# Side-chain replacements in a nanobody against a Mur ligase N-terminal domain

The starting design was a nanobody (VHH) modelled against a Mur ligase N-terminal catalytic domain-containing protein from the Terrabacteria group, possibly one domain of a larger chain. All structures and outcomes described here came from model predictions, and none from experiment.

Target sequence: MTYYFIGIKGSGMSSLAQIMHGLGYDVMGSDKNEHFFTEVELIKKGIKIVDFNADNIKENMIIVQGNAFNDDQKKW

Starting nanobody: QVQLVESGGGSVQAGGSLRLSCAASGSIYPFILMGWYRQAPGKQRELVAAILTSGTTQYADFVKGRFTISRDNAKNTVYLQMNSLKPEDTAVYYCKAILSGGGFMVPARVYWGQGTQVTVSS

Backbone model:
Amino acid sequence: MTYYFIGIKGSGMSSLAQIMHGLGYDVMGSDKNEHFFTEVELIKKGIKIVDFNADNIKENMIIVQGNAFNDDQKKW
Amino acid sequence: QVQLVESGGGSVQAGGSLRLSCAASGSIYPFILMGWYRQAPGKQRELVAAILTSGTTQYADFVKGRFTISRDNAKNTVYLQMNSLKPEDTAVYYCKAILSGGGFMVPARVYWGQGTQVTVSS
């Protein structure tokens, strides 16, 4: 079972991704190419971060979309 | 169930324009990605353009700024504006949608339209 996070570098999304990874799920995601500090822990844990490509999102993945993380950061 | 209905295909001369539409129906859950693929005779289906609910877009390299993808979230509809069409753009164009499963543990589902023919004459 793979969790795919759209916007994985967002503060809320990166925290949730790390939790799911720690629980033993396969975890990956995409975000913008811009460096963001949250990627440091993701990379340390071996969580795969890819560029957005529609072909990376597959049937049978659990897709977590980052509306909440993006809105929170941009509004604050 | 989800149905994807494409429209807007047809025949045009090289240099012309077409606007494709794909309306999704039968979903009570948000779609996270909509996009367009194409398949010419004897070739593999290839991505043309895709768009997320956020508005983030992806275009194939061969598009080179000639096509624009957009979406109307209120209508669950995705559009492909195709300008400066070339004979090599001749193909069946397919709509794709990826819908949320509606829950944290529910896998996503992928849907395809039946396709719409685009023919570009010299």
């Amino acid at each position: 079972m793979t969790y795919y996070f759209i916007g994985i570098k967002g503060s809320g999304m990166s925290s949730l991704a790390q939790i799911m990874h720690g629980l033993g799920y396969d975890v990956m995601g995409s975000d913008k190419n811009e460096h963001f500090f949250t990627e440091v822990e993701l990379i340390k844990k071996g969580i795969k971060i890819v560029d957005f490509n529609a072909d990376n999102i597959k049937e049978n993945m659990i897709i977590v979309q980052g509306n909440a993380f993006n809105d929170d950061q941009k509004k604050w | 169930q989800v149905q994807l209905v494409e429209s807007g295909g047809g025949s045009v001369q090289a240099g012309g324009s077409l606007r494709l539409s794909c309306a999704a129906s039968g979903s009570i859950y948000p779609f996270i990605l909509m996009g367009w693929y194409r398949q010419a005779p004897g070739k593999q289906r290839e991505l043309v353009a895709a768009i997320l609910t956020s508005g983030t877009t992806q275009y194939a390299d061969f598009v080179k700024g000639r096509f624009t993808i957009s979406r109307d979230n209120a209508k669950n509809t995705v559009y492909l504006q195709m300008n400066s069409l070339k004979p090599e753009d001749t193909a069946v164009y397919y709509c794709k949608a990826i819908l949320s499963g509606g829950g944290f543990m529910v896998p996503a589902r992928v849907y395809w339209g039946q396709g719409t023919q685009v023919t570009v004459s010299s």

Residues are numbered sequentially along each chain, not by an antibody scheme. The nanobody's CDR3 lay along a target strand, with Ala108 hydrogen-bonded backbone to backbone with target Met61. Binder Leu33 in CDR1 and Leu52 and Gln58 in CDR2 gathered around target Phe52, while framework Tyr37 hydrogen-bonded to target Asp55. Each round was compared with the parent sequence, meaning the best design up to that point.

## Round 1: V110F

Binder Val110 in CDR3 touched target Glu59 and hydrogen-bonded to it through the backbone. The replacement was predicted to boost binding and entered the parent sequence. The pose shifted, and Phe110 lay against target Ile57, Lys58 and Glu59, suggesting that the larger ring covered more of this loop.

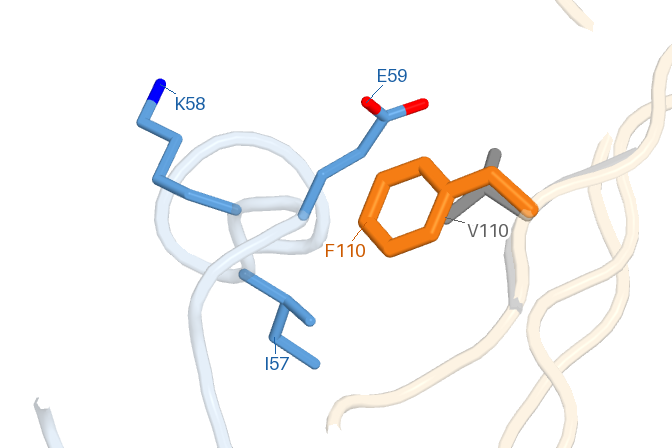
V110F beside target Ile57, Lys58 and Glu59, with the old binder laid onto the new pose, the old side chain gray, the new one orange and target residues blue. Only one of the repeated predictions is pictured each time, with dashes for its possible hydrogen bonds; the text follows the consensus of the predictions, so the two can differ.

## Round 2: L33V+I98F+V106S

Binder Leu33 contacted target Phe52 and Ala54; in CDR3, Ile98 met target Ile57 and Val106 grazed target Ile62. This variant was predicted to bind more weakly and was dropped. Phe98 kept its partner and Ser106 made a backbone hydrogen bond with target Ile63, but the shorter Val33 no longer reached target Ala54, a possible cost.

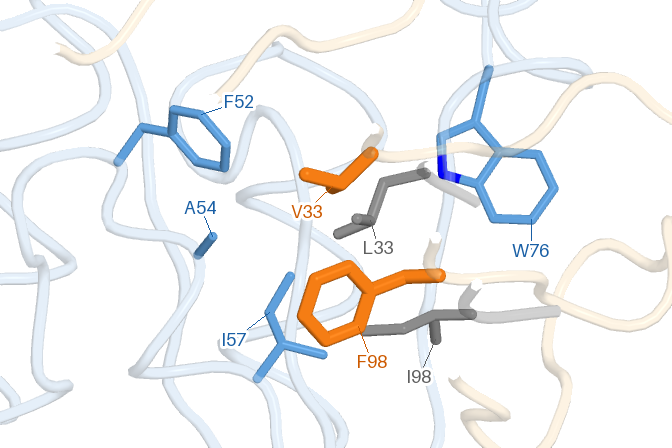
L33V and I98F with target Phe52, Ala54, Ile57 and Trp76.

## Round 3: L33F+F104Y+V106A

Binder Leu33 spanned target Phe52 and Ala54, Phe104 in CDR3 had no stable partner, and Val106 brushed target Ile62. The set was expected to hurt and was not kept. Tyr104 and Ala106 formed backbone hydrogen bonds with target Gln65 and Ile63, respectively. However, Phe33 lost target Phe52, and binder Leu52 ceded target Ile6 to binder Ile32, which may have outweighed those gains.

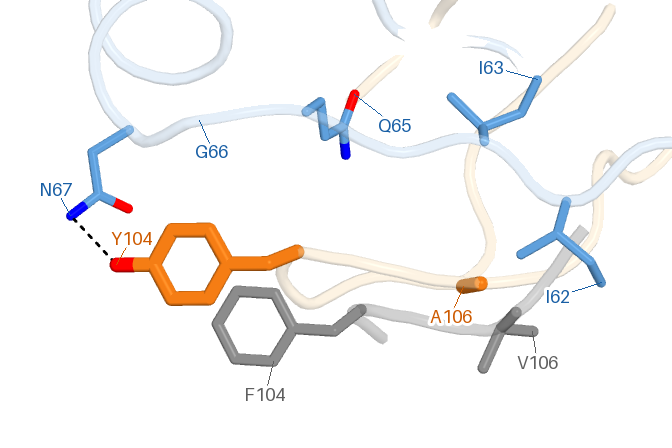
F104Y and V106A with target Ile62, Ile63, Gln65, Gly66 and Asn67, the old binder laid onto the new pose.

## Round 4: I32L+A108I+F110W

Binder Ile32 in CDR1 touched target Ile63 and Gln65, Ala108 sat against target Met61 and Ile63, and Phe110 covered the target's Ile57–Glu59 loop. Together the replacements were predicted to diminish binding sharply, and the parent stood. Leu32 moved to target Trp76, Ile108 added target Ile57, Trp110 lost target Lys58, and binder Leu52 left target Ile6. Extra bulk beside the strand may have disturbed the fit.

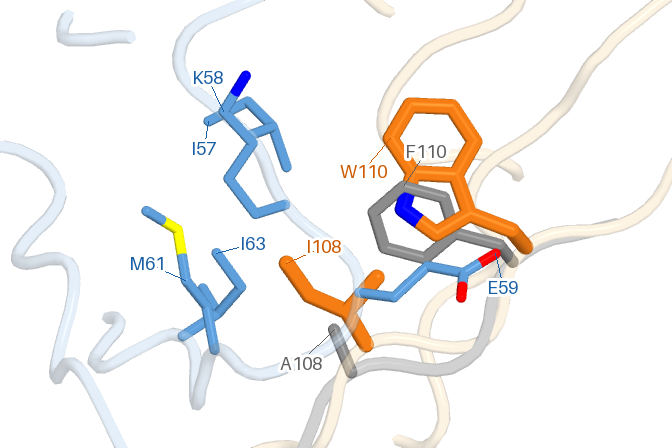
A108I and F110W with target Ile57, Lys58, Glu59, Met61 and Ile63.

## Round 5: F31Y+L52A+Q58L

Binder Phe31 in CDR1 had no lasting contact, Leu52 bridged target Ile6 and Phe52, and Gln58 touched target Phe52 and hydrogen-bonded to target Asn53 and Ala54. The variant was predicted to bind far more weakly and was discarded. Tyr31 stayed free, Ala52 fell short of target Ile6, and Leu58 retained only a contact with target Asn53. Thinner coverage around target Phe52 was a plausible cause.

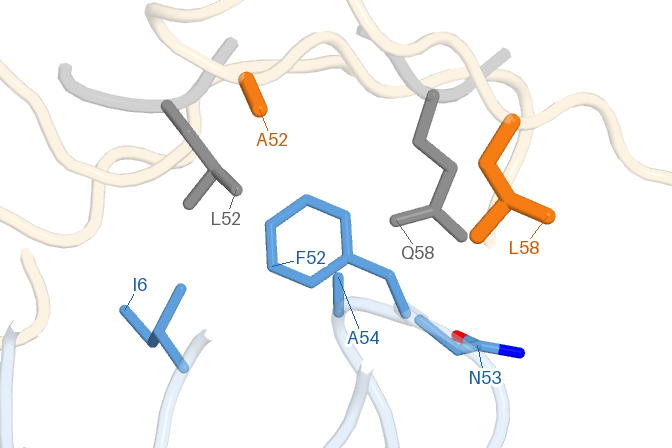
Q58L and L52A with target Ile6, Phe52, Asn53 and Ala54.

## Round 6: Q58N+G101N+P107E

Binder Gln58 hydrogen-bonded to target Asn53 and Ala54; in CDR3, Gly101 had no steady partner and Pro107 skimmed target Met61 and Ile62. This combination was predicted to bind more tightly and became the parent sequence.

Asn58 gave up the hydrogen bonds but stayed against target Phe52 and Asn53, Asn101 remained free, and Glu107 rested on target Ile62. Binder Ala108 gained a backbone hydrogen bond with target Asn60 and framework Leu47 reached target Asp55, while binder Ile98 and Phe110 left target Ile57. Removing proline may have eased strand pairing, although no replacement was isolated.

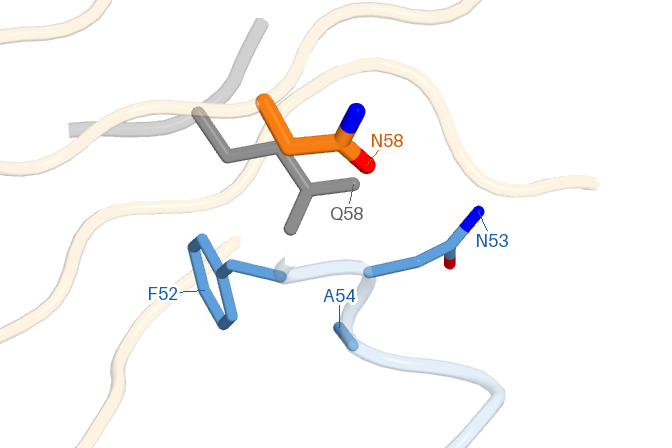
Q58N with target Phe52, Asn53 and Ala54.

## Round 7: F104L

In the new parent, binder Phe104 touched target Met13, Leu16 and Val64 and paired with the backbone of target Gln65. Predicted binding was essentially unchanged, so the parent was retained. Leu104 kept target Val64 and the backbone bond, and binder Met105 reached target Met20. The ring's helix contacts appeared dispensable.

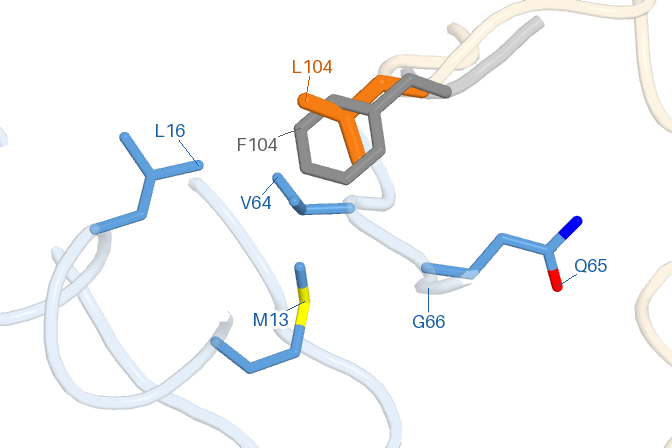
F104L with target Met13, Leu16, Val64, Gln65 and Gly66.

## Round 8: F110K

Binder Phe110 lay against target Lys58 and Glu59, with a backbone hydrogen bond to the latter. Lysine was expected to hurt and was not adopted. It touched the same residues and hydrogen-bonded to the backbone of target Ile57, but binder Ala108 lost its bond to target Asn60. A flat ring apparently suited this loop better than a flexible cation, despite the nearby glutamate.

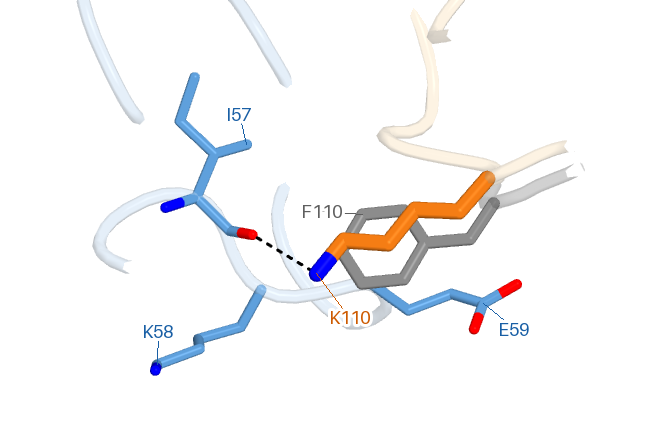
F110K with target Ile57, Lys58 and Glu59.

## Round 9: F104R

Binder Phe104 again started against target Met13, Leu16 and Val64. Arginine was expected neither to help nor to hurt, and the parent stayed. Arg104 kept only the backbone bond with target Gln65, suggesting that the main chain mattered more here than the side chain.

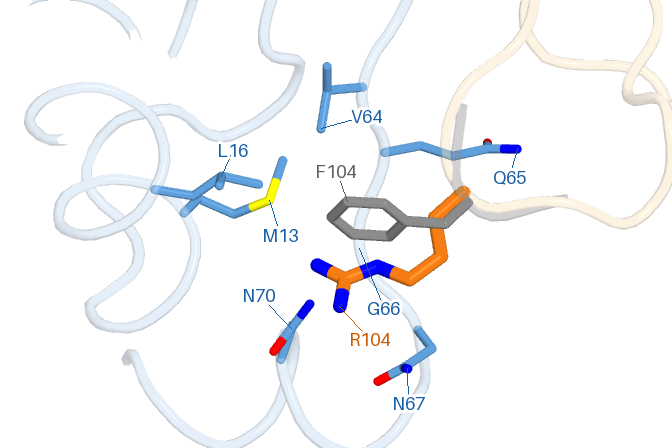
F104R with target Met13, Leu16, Val64 and Gln65.

## Round 10: L33S+A50I+L52F

Binder Leu33, Ala50 in CDR2 and Leu52 all touched target Phe52, with Leu52 also meeting target Ile6. A large loss of binding was predicted, and the set was rejected. Ser33 lost steady contact, Ile50 shifted to target Ala54, and binder Phe52 exchanged target Ile6 for Asn53. Binder Leu47 also disengaged. The nonpolar cluster probably depended on shape as well as hydrophobicity.

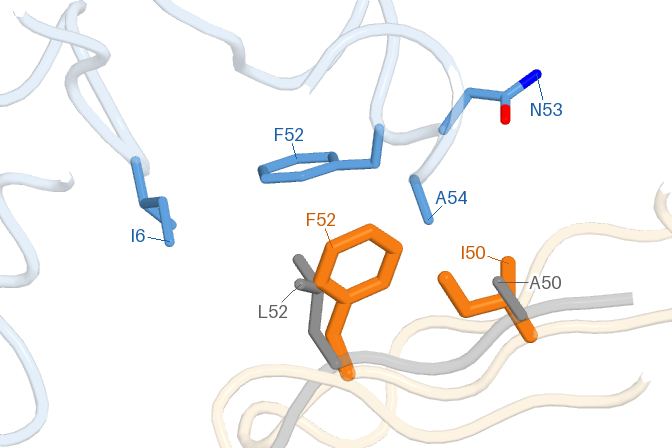
L52F and A50I with target Ile6, Phe52, Asn53 and Ala54.

## Round 11: L33F+L52D+A108G

Binder Leu33 and Leu52 flanked target Phe52, while Ala108 paired with target Asn60 and Met61 and touched target Ile63. These replacements were predicted to diminish binding greatly and were set aside. Phe33 kept its partners, but Asp52 lost target Ile6, Gly108 retained only the bond to target Met61, and binder Tyr37 lost its bond to target Asp55. Charge in a nonpolar patch and a looser backbone could both have contributed.

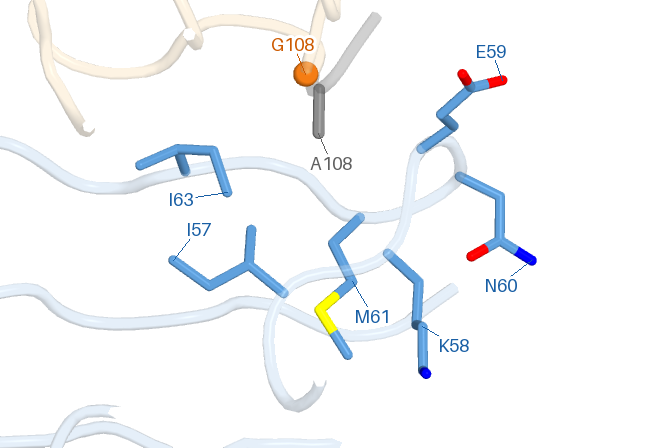
A108G with the target segment Ile57–Met61 and Ile63.

## Round 12: T53N+F104L+E107L

Binder Thr53 in CDR2 had no stable contact by now, Phe104 touched target Met13, Leu16 and Val64, and Glu107 met target Ile62. The combination was expected to help and was carried forward. Binder Asn53 stayed free, Leu104 behaved as in round 7, and Leu107 contacted target Asn60 and Ile62. Since F104L alone had been neutral, a nonpolar residue beside target Ile62 was a plausible, though unisolated, explanation.

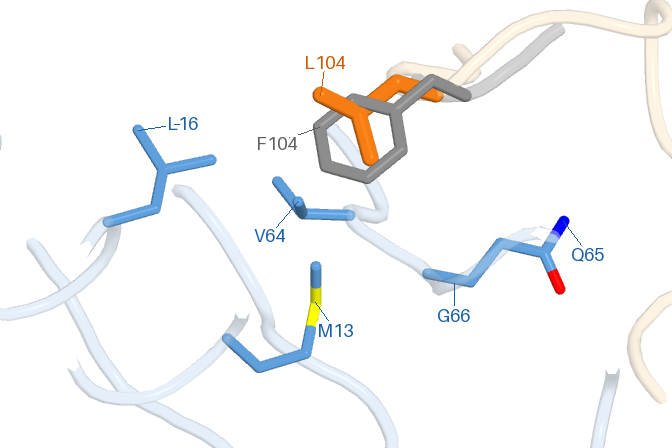
F104L with target Met13, Leu16, Val64, Gln65 and Gly66.

## Round 13: L33I+S54D+V106L

Binder Leu33 touched target Phe52 and Ala54, Ser54 in CDR2 was unengaged, and Val106 paired with the backbone of target Ile63. Much weaker binding was predicted, so the parent remained. Ile33 traded target Ala54 for Ile57, Asp54 found no partner, and Leu106 added side-chain contact with target Ile63. Binder Ile32 lost target Ile63 and binder Leu47 lost target Ala54, hinting at disturbed packing.

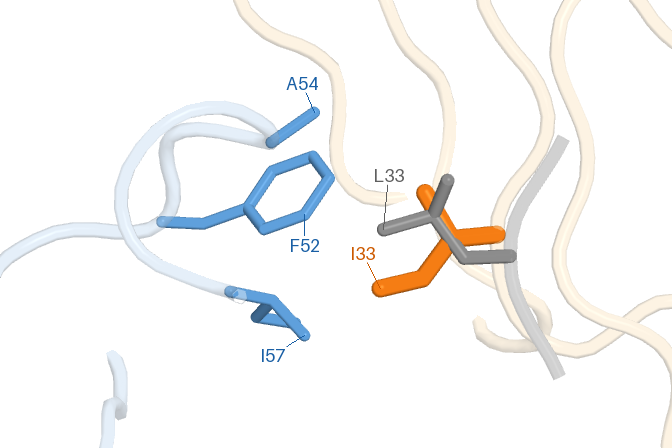
L33I with target Phe52, Ala54 and Ile57.

## Round 14: N58Q

Binder Asn58 rested against target Phe52 and Asn53. Restoring glutamine left predicted binding about the same, and asparagine was kept. The hydrogen bonds to target Asn53 and the Ala54 backbone returned, so they seemed to add little, perhaps because water competed for the same groups.

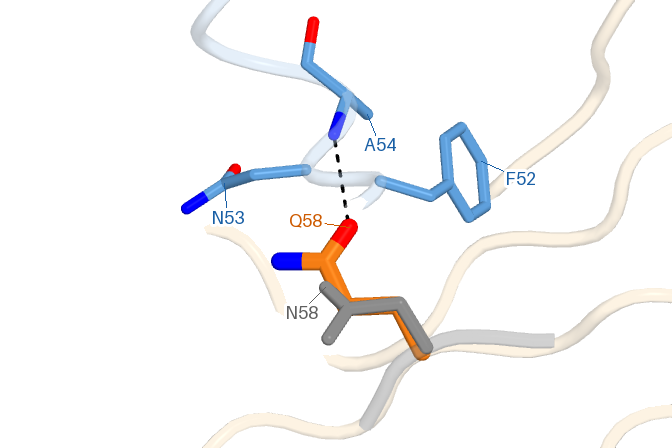
N58Q with target Phe52, Asn53 and Ala54.

## Round 15: S54R

Binder Ser54 made no persistent contact. The arginine variant was predicted to bind about as tightly as the parent and was not taken up. Arg54 only brushed target Ile6, Gly7, Gly66 and Asn67, probably too lightly to matter.

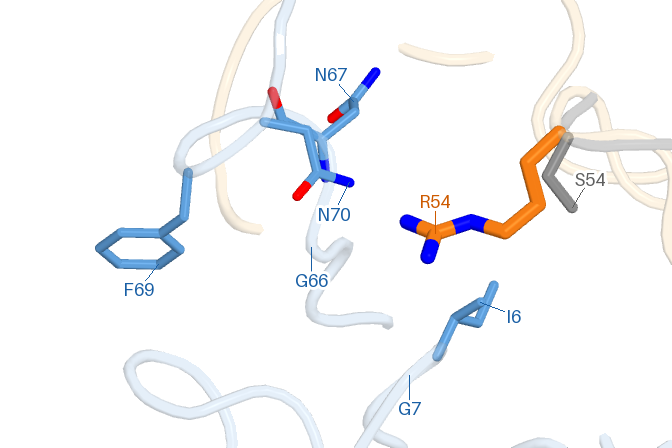
S54R with target Ile6, Gly7, Gly66 and Asn67.

## Round 16: L104F

Binder Leu104 touched target Val64 and paired with the backbone of target Gln65. No appreciable change in binding was predicted, and leucine stayed. Phe104 held only the backbone bond, again pointing to a tolerant position.

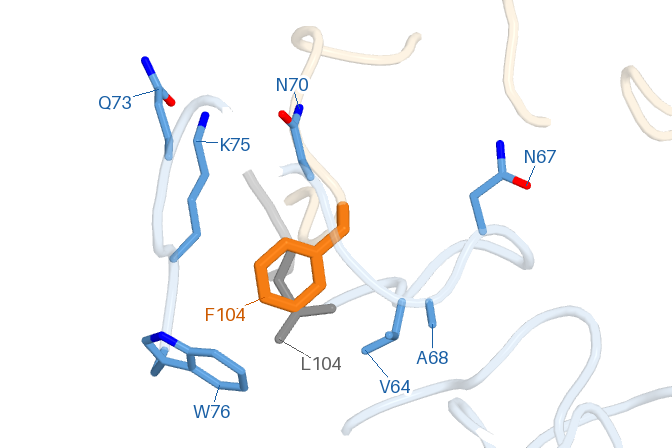
L104F with target Val64, Asn67, Ala68 and Trp76.

## Round 17: N53F

Binder Asn53 had no steady partner. Phenylalanine was expected to make little difference and was not retained. It reached target Phe69, Asp72, Gln73 and Trp76, and the contacts did not explain why this brought no gain.

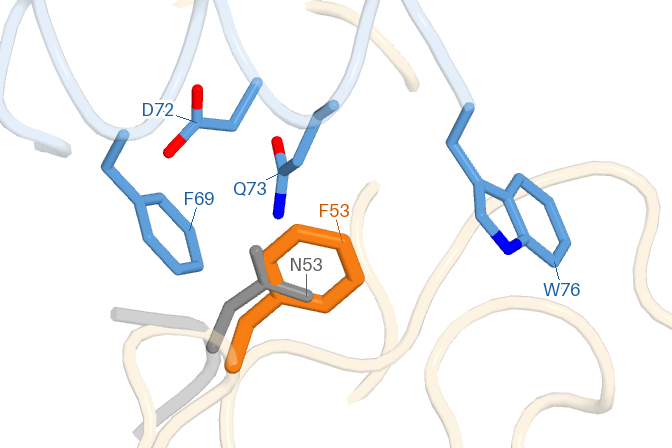
N53F with target Phe69, Asp72, Gln73 and Trp76.

## Round 18: L52I+S100E+L107S

Binder Leu52 bridged target Ile6 and Phe52, Ser100 in CDR3 grazed target Gln65, and Leu107 contacted target Asn60 and Ile62. The set was predicted to diminish binding and was dropped. Glu100 remained marginal, Ile52 lost target Ile6, and Ser107 only skimmed the strand. Either loss of nonpolar contact could have been responsible.

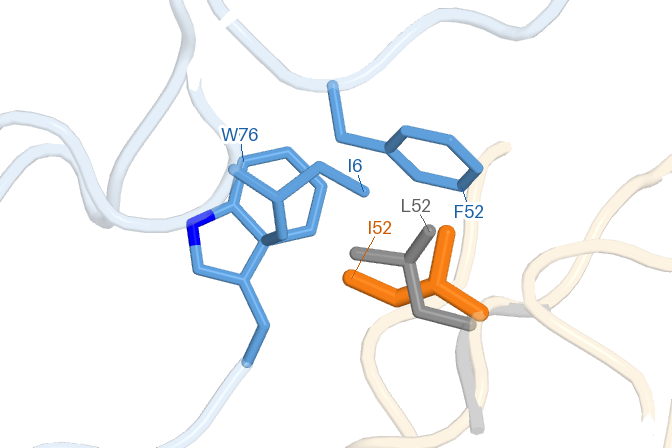
L52I with target Ile6, Phe52 and Trp76.

## The best design and what the predictions favor

The best design came from round 12 and carried T53N+Q58N+G101N+F104L+P107L+V110F relative to the start. It was predicted to bind far more tightly than the starting nanobody, with a confidently modelled interface.

Final nanobody: QVQLVESGGGSVQAGGSLRLSCAASGSIYPFILMGWYRQAPGKQRELVAAILNSGTTNYADFVKGRFTISRDNAKNTVYLQMNSLKPEDTAVYYCKAILSNGGLMVLARFYWGQGTQVTVSS

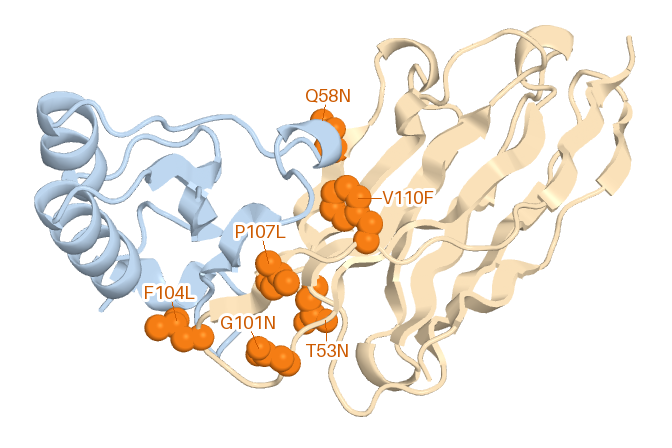
The whole final complex, with the target pale blue, the binder pale orange and side chains that differ from the start as orange spheres.

The predictions favored a CDR3 that paired with the target's Asn60–Gln65 segment through the backbones of binder residues 104, 106 and 108. Along it, they favored a small alanine at 108, leucine at 107 beside target Ile62, and phenylalanine at 110 against target Lys58 and Glu59. Only position 110 had its preference shown by single replacements.

They also favored a close-fitting nonpolar cluster around target Phe52, with binder Leu33 reaching target Ala54 and binder Leu52 reaching target Ile6. Every variant that altered either leucine was predicted to bind more weakly, though always alongside other replacements. Binder position 58 accepted either amide side chain, and 53, 54 and 104 tolerated the single replacements tried. The changes to avoid, on these predictions, were lysine at 110 and, less certainly, glycine or added bulk at 108, serine at 107, and any reshaping of the leucines around target Phe52.